# Designing a minibinder against a rhamnogalacturonan lyase domain-containing protein

Let's begin with a proline. It sits in a strand of our target, with two aspartates just before it and three hydrophobic residues just after. The target is a bacterial rhamnogalacturonan lyase domain-containing protein, or possibly one domain of it.

Here is its sequence: MQSKPSLLAWITCDGVHLDPASGKHTILGVFSNIKARSFPVTHPYMVWFLTLTDVQPGTHRIRMSMGLNPANPVELIAREFESQSPLHRINLINELRNLRFDQPGDYAIVIEVDDDPILATNLTVT

And here is our starting minibinder, 66 residues long: MLRARLFRNQQGQYIVVVKLPNGVKVLPVTDNRLSAEVEDDDGRRWLVSAERSGDVWTLRVELLSR

Backbone model:
């Protein structure tokens, strides 16, 4: 029996910098909610920083969906990633540009690996 | 085949995610109970229910009559 992927971190932030000398990530402007003066609003740029573990070797797919609760979430990102070992931690840097919010609310977030949901949570927009 | 999973968010609230071939539906749980109809991509209707008894959750997915 193989372990299922575990999500160690899901962090919404203004940006992520990769230091080319050290290979380290710096996570900039972490936030837990979004505030807007009026709706609809387009958020020009954000990053979803994810850390995965317990991922079997090989190629995998990750899908990230968002929708207003209790709406049907819409896919924002679907991409492949590689794992070398289930013991490794895998950082995924996911840029989201021009993300539109038509109204305030608690937007549902669903993250899937290989079509299996591994996280379901919310992003509050007021 | 309709699949469902129960999750707990960072605020301690429970939600049920229903997996469809082309997406997901998110069903909030209120007062430790959920009963909701979900239509799949083929037009079939399903009853998705969750109920907490003590520390144990029961999650059921039942095909409804057409």
């Amino acid at each position: 029996m193989q372990s299922k992927p575990s999500l160690l971190a899901w962090i919404t932030c203004d940006g992520v910098h990769l230091d080319p000398a050290s290979g380290k990530h710096t996570i900039l402007g972490v936030f837990s909610n979004i505030k807007a003066r009026s709706f609809p609003v387009t958020h020009p740029y954000m990053v979803w920083f994810l850390t995965l573990t317990d991922v079997q070797p090989g190629t995998h797919r990750i899908r990230m969906s968002m929708g207003l609760n209790p709406a049907n979430p819409v896919e924002l990102i679907a991409r492949e990633f590689e794992s070398q070992s289930p013991l490794h931690r895998i950082n995924l840097i996911n840029e989201l540009r021009n993300l539109r919010f038509d109204q305030p609310g608690d937007y549902a977030i669903v993250i899937e690996v290989d079509d299996d949901p591994i996280l379901a949570t919310n992003l509050t927009v007021t | 085949m309709l699949r469902a999973r129960l999750f707990r968010n960072q605020q301690g609230q429970y939600i049920v995610v229903v997996k469809l071939p082309n997406g997901v539906k998110v069903l909030p749980v209120t007062d430790n109970r959920l009963s909701a109809e979900v239509e799949d991509d083929d037009g079939r209707r399903w009853l998705v229910s969750a109920e907490r008894s003590g520390d144990v959750w029961t999650l059921r997915v039942e095909l409804l009559s057409r």

Plausible as they may seem, all the structures and binding effects here are computed, not measured. The starting design cannot be placed on the target with confidence. Each mutant is made from, and compared with, the best design so far, which we call the parent.

## Mutant 1

We start with N9I, K19N, V24L and K25S, and computed binding goes down. The edits span the binder's first three strands and remove two positive charges. Neither design has a reliable pose, so contacts offer no explanation, and we keep the starting design.

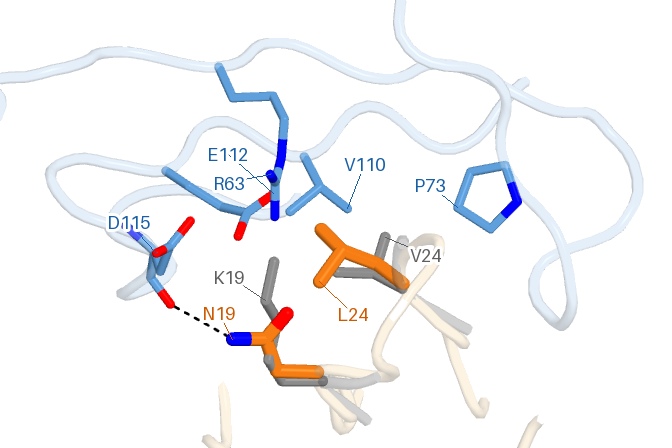
V24L and K19N with target Arg63, Pro73, Val110, Glu112 and Asp115, showing old side chains in gray, new ones in orange and target residues in blue. Dashes in these pictures mark polar contacts in a single prediction; the text counts only contacts that most of the models share.

## Mutant 2

R5K and P28F together are expected to enhance affinity. A credible pose now appears. In the binder's first strand, Lys5 forms a salt bridge with target Asp116 and a hydrogen bond to the backbone of target Pro117, our opening proline. In the third strand, Phe28 rests against target Pro70, a favorable kind of ring-to-ring contact. We cannot divide the credit, and both edits carry forward.

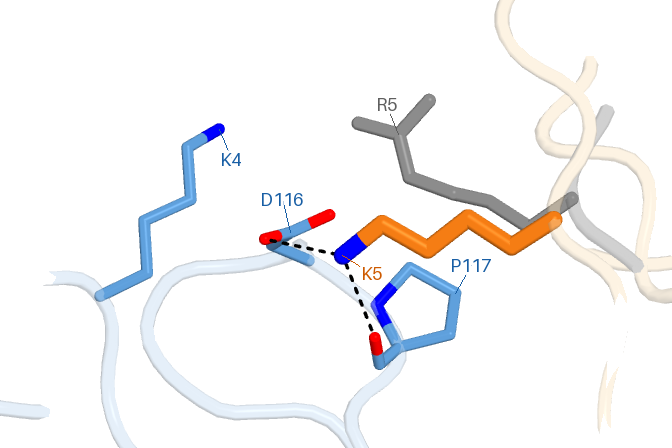
R5K with target Lys4, Asp116 and Pro117.

## Mutant 3

With P21K, computed binding goes up sharply. Yet neither residue at this binder loop position makes a lasting target contact. Elsewhere, binder Arg3 gains a hydrogen bond to the backbone of target Asp115, while binder Ile15, Lys25 and Val26 lose contacts with target Thr121, Ala71 and Pro70, respectively. Perhaps removing a rigid proline lets the strands settle differently. This becomes the parent.

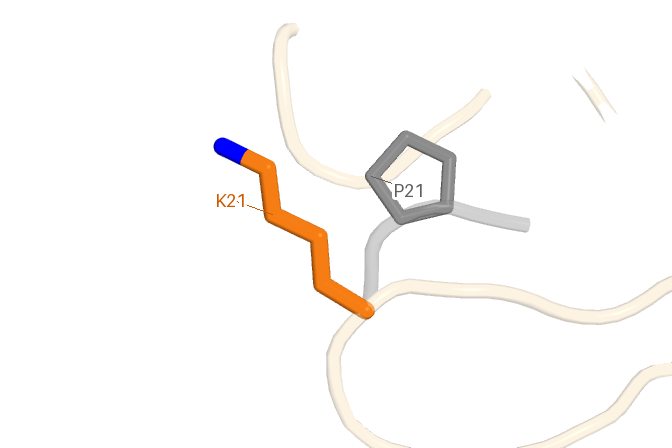
P21K, with no target residue near enough to draw.

## Mutant 4

Combining R3K with F7L gives a mutant that is inferior by the score. Binder Arg3 bonds to the target's Asp115 backbone and pairs with its Asp116; lysine does neither. Binder Phe7 covers target Pro117, Ile118, Leu119 and Ala120, whereas leucine misses Ala120. Either loss could matter, despite new hydrogen bonds from binder Asn9 and Gln11 to target Thr121.

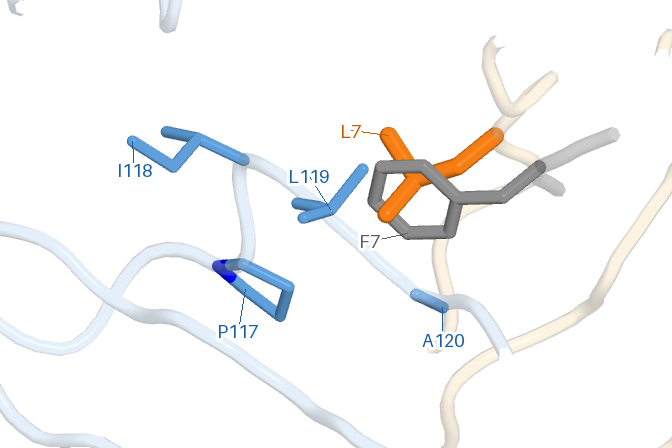
F7L with target Pro117, Ile118, Leu119 and Ala120.

## Mutant 5

Now take F7Y, Q11Y, K19V and F28N: this mutant is expected to be a much weaker binder. It no longer docks convincingly. The parent's Lys19, in the second strand, forms salt bridges with target Glu112 and Asp115, which valine cannot do. The edits also alter binder Phe7 and Phe28, the latter currently against target Asn69, so several causes are possible.

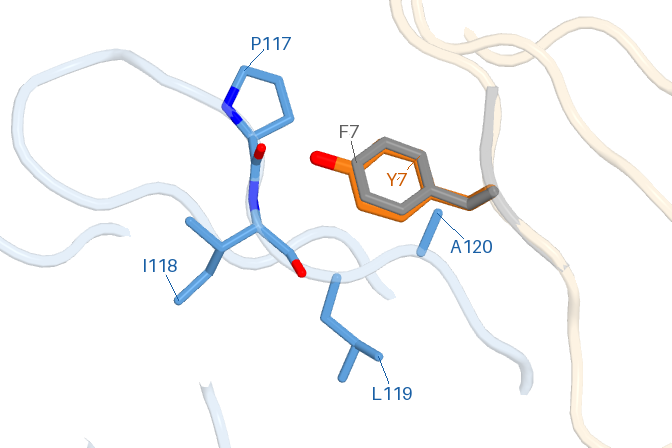
F7Y, overlaid on the parent's pose, with target Pro117 through Ala120.

## Mutant 6

T30I is expected to reduce affinity. Neither threonine nor isoleucine in this binder loop touches the target consistently, so the contacts leave the result unexplained.

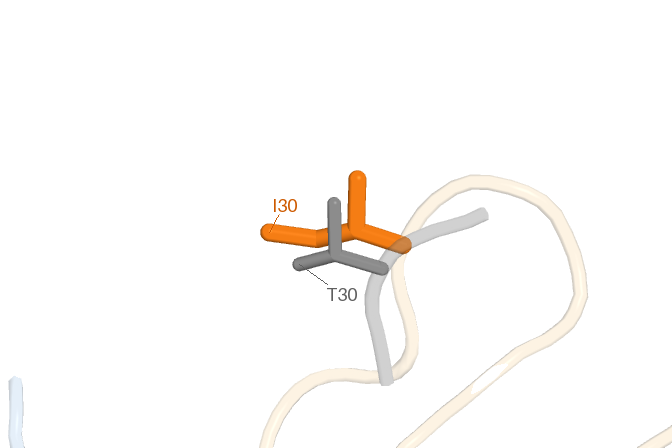
T30I, with no target residue within drawing distance.

## Mutant 7

When Q10H comes with K19A, computed binding goes far down. The pose becomes uncertain too. The parent's Gln10 only grazes target Thr121, so losing the salt bridges of binder Lys19 seems the likelier cause, although the pair cannot establish that.

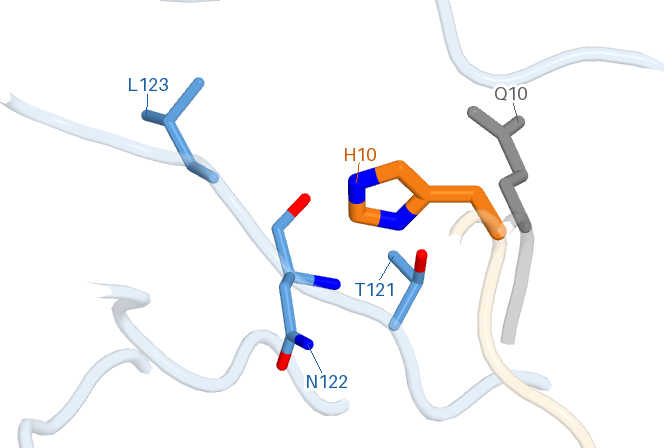
Q10H, overlaid on the parent's pose, with target Thr121, Asn122 and Leu123.

## Mutant 8

Q10S on its own is inferior by the score. Serine in this binder loop skims target Thr121, much as glutamine does. The contacts that binder Ile15, Lys25 and Val26 give up in mutant 3 return, so nothing obvious accounts for the decline. Extra contacts need not mean a better design.

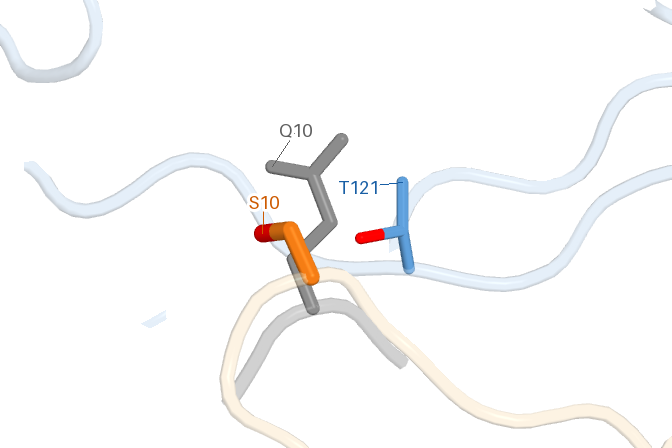
Q10S beside target Thr121.

## Mutant 9

The K5Y mutant is expected to be a weaker binder. Tyrosine hydrogen-bonds to target Asp116 and leans on target Pro117, replacing lysine's salt bridge and its bond to the backbone. The binder's third strand also trades contact with target Pro73 for Pro70 and Ala71. A positive charge probably suits the aspartate better than a neutral hydroxyl does.

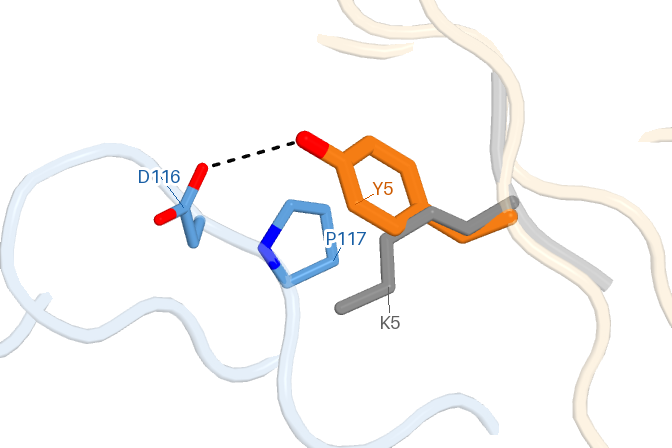
K5Y with target Asp116 and Pro117.

## Mutant 10

For R3I, computed binding goes down. Arginine's hydrogen bond to the target's Asp115 backbone and its salt bridge with target Asp116 both vanish, and isoleucine finds no stable partner. Since lysine also loses these contacts in mutant 4, arginine's reach and hydrogen-bonding head may matter beyond charge alone.

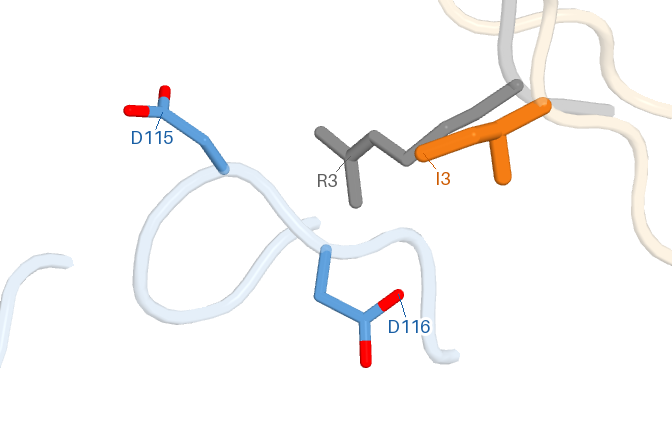
R3I with target Asp115 and Asp116.

## Mutant 11

Next come R8E, Q10N, Q11K and I15V, which are expected to enhance affinity greatly. In the parent, both loop glutamines merely brush the target. Now binder Asn10 hydrogen-bonds to target Thr121 through both backbone and side chain, and it lies against target Asn122, bonding to that backbone. Binder Lys11 forms a salt bridge with target Asp106.

In the strands, binder Glu8 hardly meets target Ala120, like the arginine before it, and Val15 touches that alanine less than isoleucine does. Binder Lys19 adds packing against target Glu112, while binder Val26 leaves target Ala108. The loop is the likeliest source of the gain, though no edit is isolated. All four pass into the new parent.

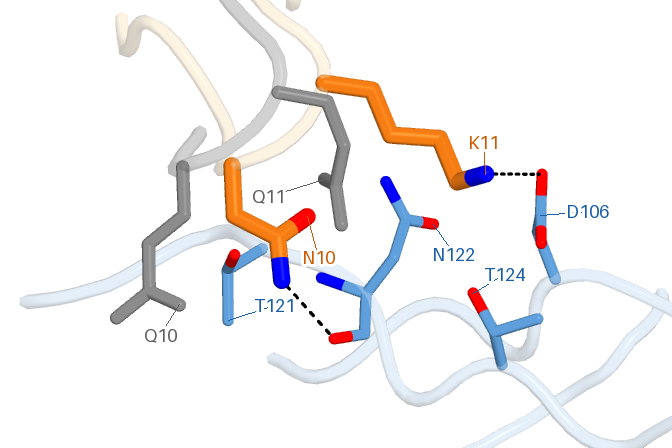
Q10N and Q11K with target Asp106, Thr121, Asn122 and Thr124.

## Mutant 12

E8Y plus K19R leaves computed binding about the same. Binder position 8 still only grazes target Ala120. Binder Arg19 keeps the salt bridge with target Glu112 but loses the one with Asp115. New contacts may compensate, from binder Arg3 to target Asp116 and from binder Asn10 and Lys11 to target Asn122. The parent stays.

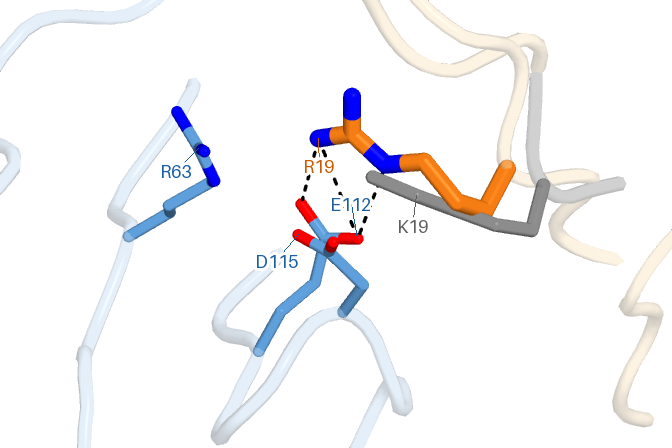
K19R with target Arg63, Glu112 and Asp115.

## Mutant 13

The mutant carrying F7Y and K19L is far inferior by the score. Its placement on the target is no longer dependable. Leucine cannot pair with target Glu112 and Asp115, and tyrosine adds a hydroxyl to a ring that faces a hydrophobic stretch. Both times we have seen F7Y, binder Lys19 is also gone, so we cannot judge the tyrosine separately.

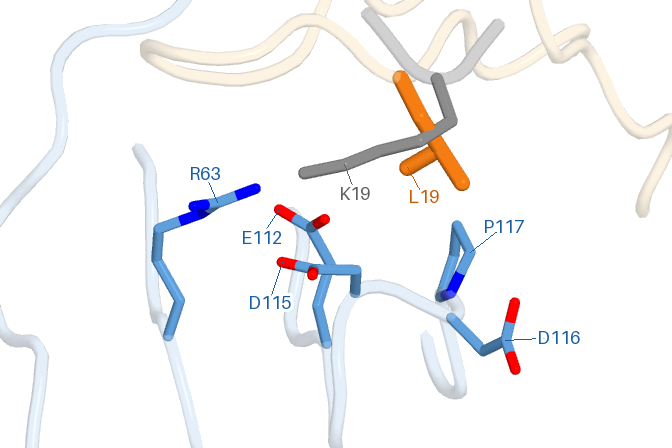
K19L with target Arg63, Glu112, Asp115, Asp116 and Pro117.

## Mutant 14

Together, R3P, E8D, K11E and F28L are expected to reduce affinity severely. Binder positions 3, 11 and 28 let go of target Asp115, Asp106 and Pro70, respectively, and binder Asn10 loses most of its contacts. Position 8 remains marginal. Proline may disturb the first strand, and glutamate may be repelled by target Asp106, but we cannot apportion the loss.

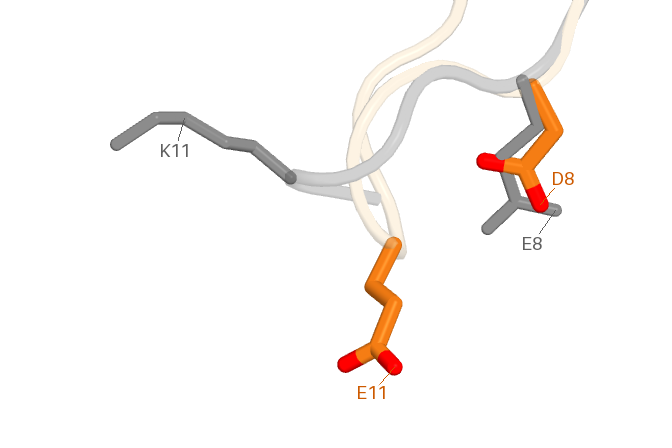
K11E and E8D, with the parent overlaid on the new pose and no target residue close enough to draw.

## Mutant 15

Pair N9A with K19R, and computed binding goes down steeply. Binder Arg19 again lacks the salt bridge to target Asp115, and now the packing too. Binder Ala9 gains a backbone hydrogen bond to target Thr121, but its neighbor Asn10 loses its hydrogen bonds to target Thr121 and Asn122. Since mutant 12 tolerates K19R, we might infer that binder Asn9 helps position the loop.

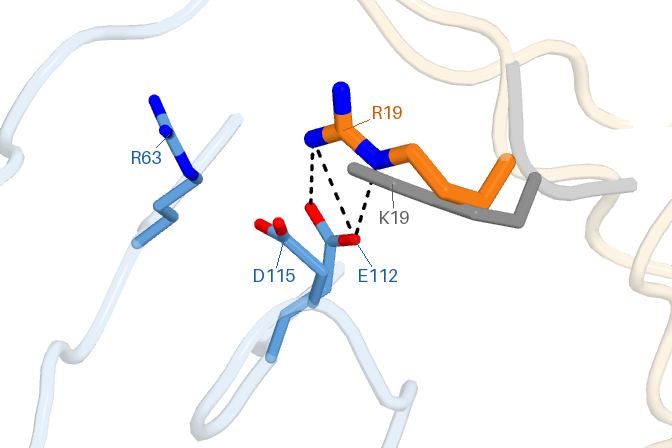
K19R beside target Arg63, Glu112 and Asp115.

## Mutant 16

V15L with K19R is expected to make a weaker binder. Leucine, like valine, scarcely reaches target Ala120. Arginine once more forfeits the salt bridge to target Asp115, although binder Arg3 gains a hydrogen bond to the backbone of target Asp114. Either edit could be responsible.

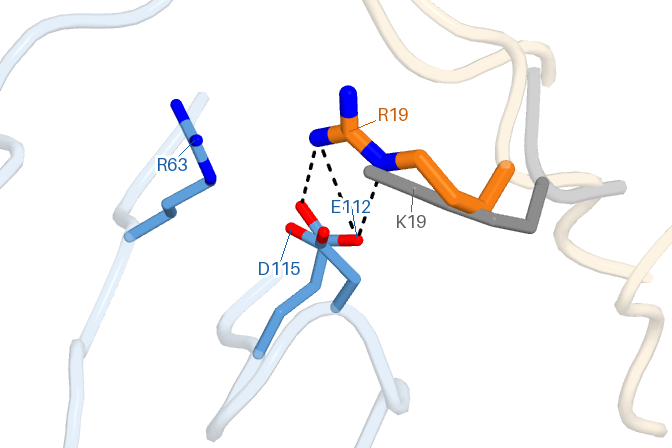
K19R among target residues Arg63, Glu112 and Asp115.

## Mutant 17

K19E, a single charge reversal, is far inferior by the score. No trustworthy pose remains. Target Arg63 is nearby and might welcome a glutamate, but target Glu112 and Asp115 apparently dominate, turning attraction into repulsion. Here the effect belongs to binder position 19 alone.

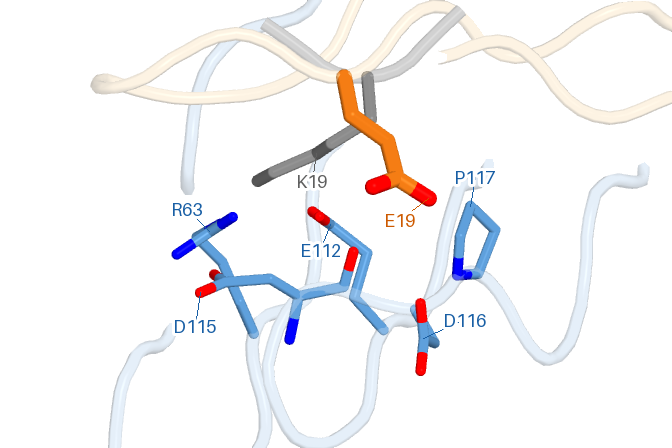
K19E with target Arg63, Glu112, Asp115, Asp116 and Pro117.

## Mutant 18

With N10L and K11Y, we expect a much weaker binder. Binder Leu10 only brushes target Trp10 and Thr121, making none of asparagine's hydrogen bonds. Binder Tyr11 exchanges the salt bridge with target Asp106 for contact with target Asn122 and a hydrogen bond to target Thr124. Even with a new bond from binder Asn9 to target Asn122, these seem poor substitutes for the parent's polar network.

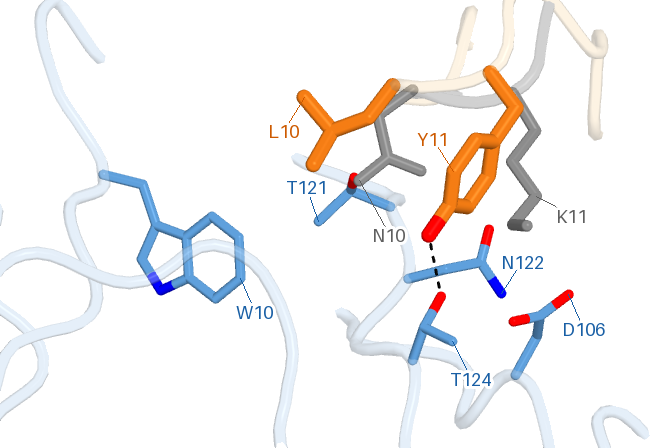
N10L and K11Y with target Trp10, Asp106, Thr121, Asn122 and Thr124.

## What this target wants

The best design is mutant 11, which carries R5K, R8E, Q10N, Q11K, I15V, P21K and P28F. It has a confidently predicted interface and is expected to be a far stronger binder than the starting design.

Here is its sequence: MLRAKLFENNKGQYVVVVKLKNGVKVLFVTDNRLSAEVEDDDGRRWLVSAERSGDVWTLRVELLSR

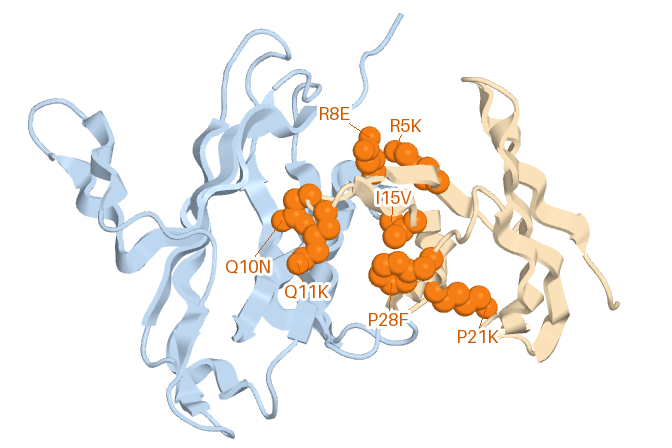
The final complex, with the target in pale blue, the binder in pale orange and side chains that differ from the start as orange spheres.

The predictions favor a hydrophobic center with positive charges around it. Binder Phe7 lies along target Pro117 through Ala120, and binder Val17 joins it on the proline. In the binder's third strand, Val24 meets target Pro73 and Val110, Lys25 meets target Ala71, and Val26 and Phe28 meet target Pro70, with Val26 adding a backbone-to-backbone hydrogen bond.

For the acidic patch, they favor binder Arg3 at the backbone of target Asp115, binder Lys5 at target Asp116, and especially binder Lys19 bridging target Glu112 and Asp115. In the loops, they favor binder Asn10 bonding to target Thr121 and Asn122, probably supported by binder Asn9, and binder Lys11 at target Asp106. They also prefer lysine to proline at binder position 21, despite its lack of a lasting contact.

What the predictions discourage is an acidic or uncharged residue at binder position 19, and the loss of Arg3 or Lys5. On the less direct evidence of combined edits, they also argue against shrinking the binder's Phe7 or Phe28, or giving up the polar contacts of its Asn10 and Lys11.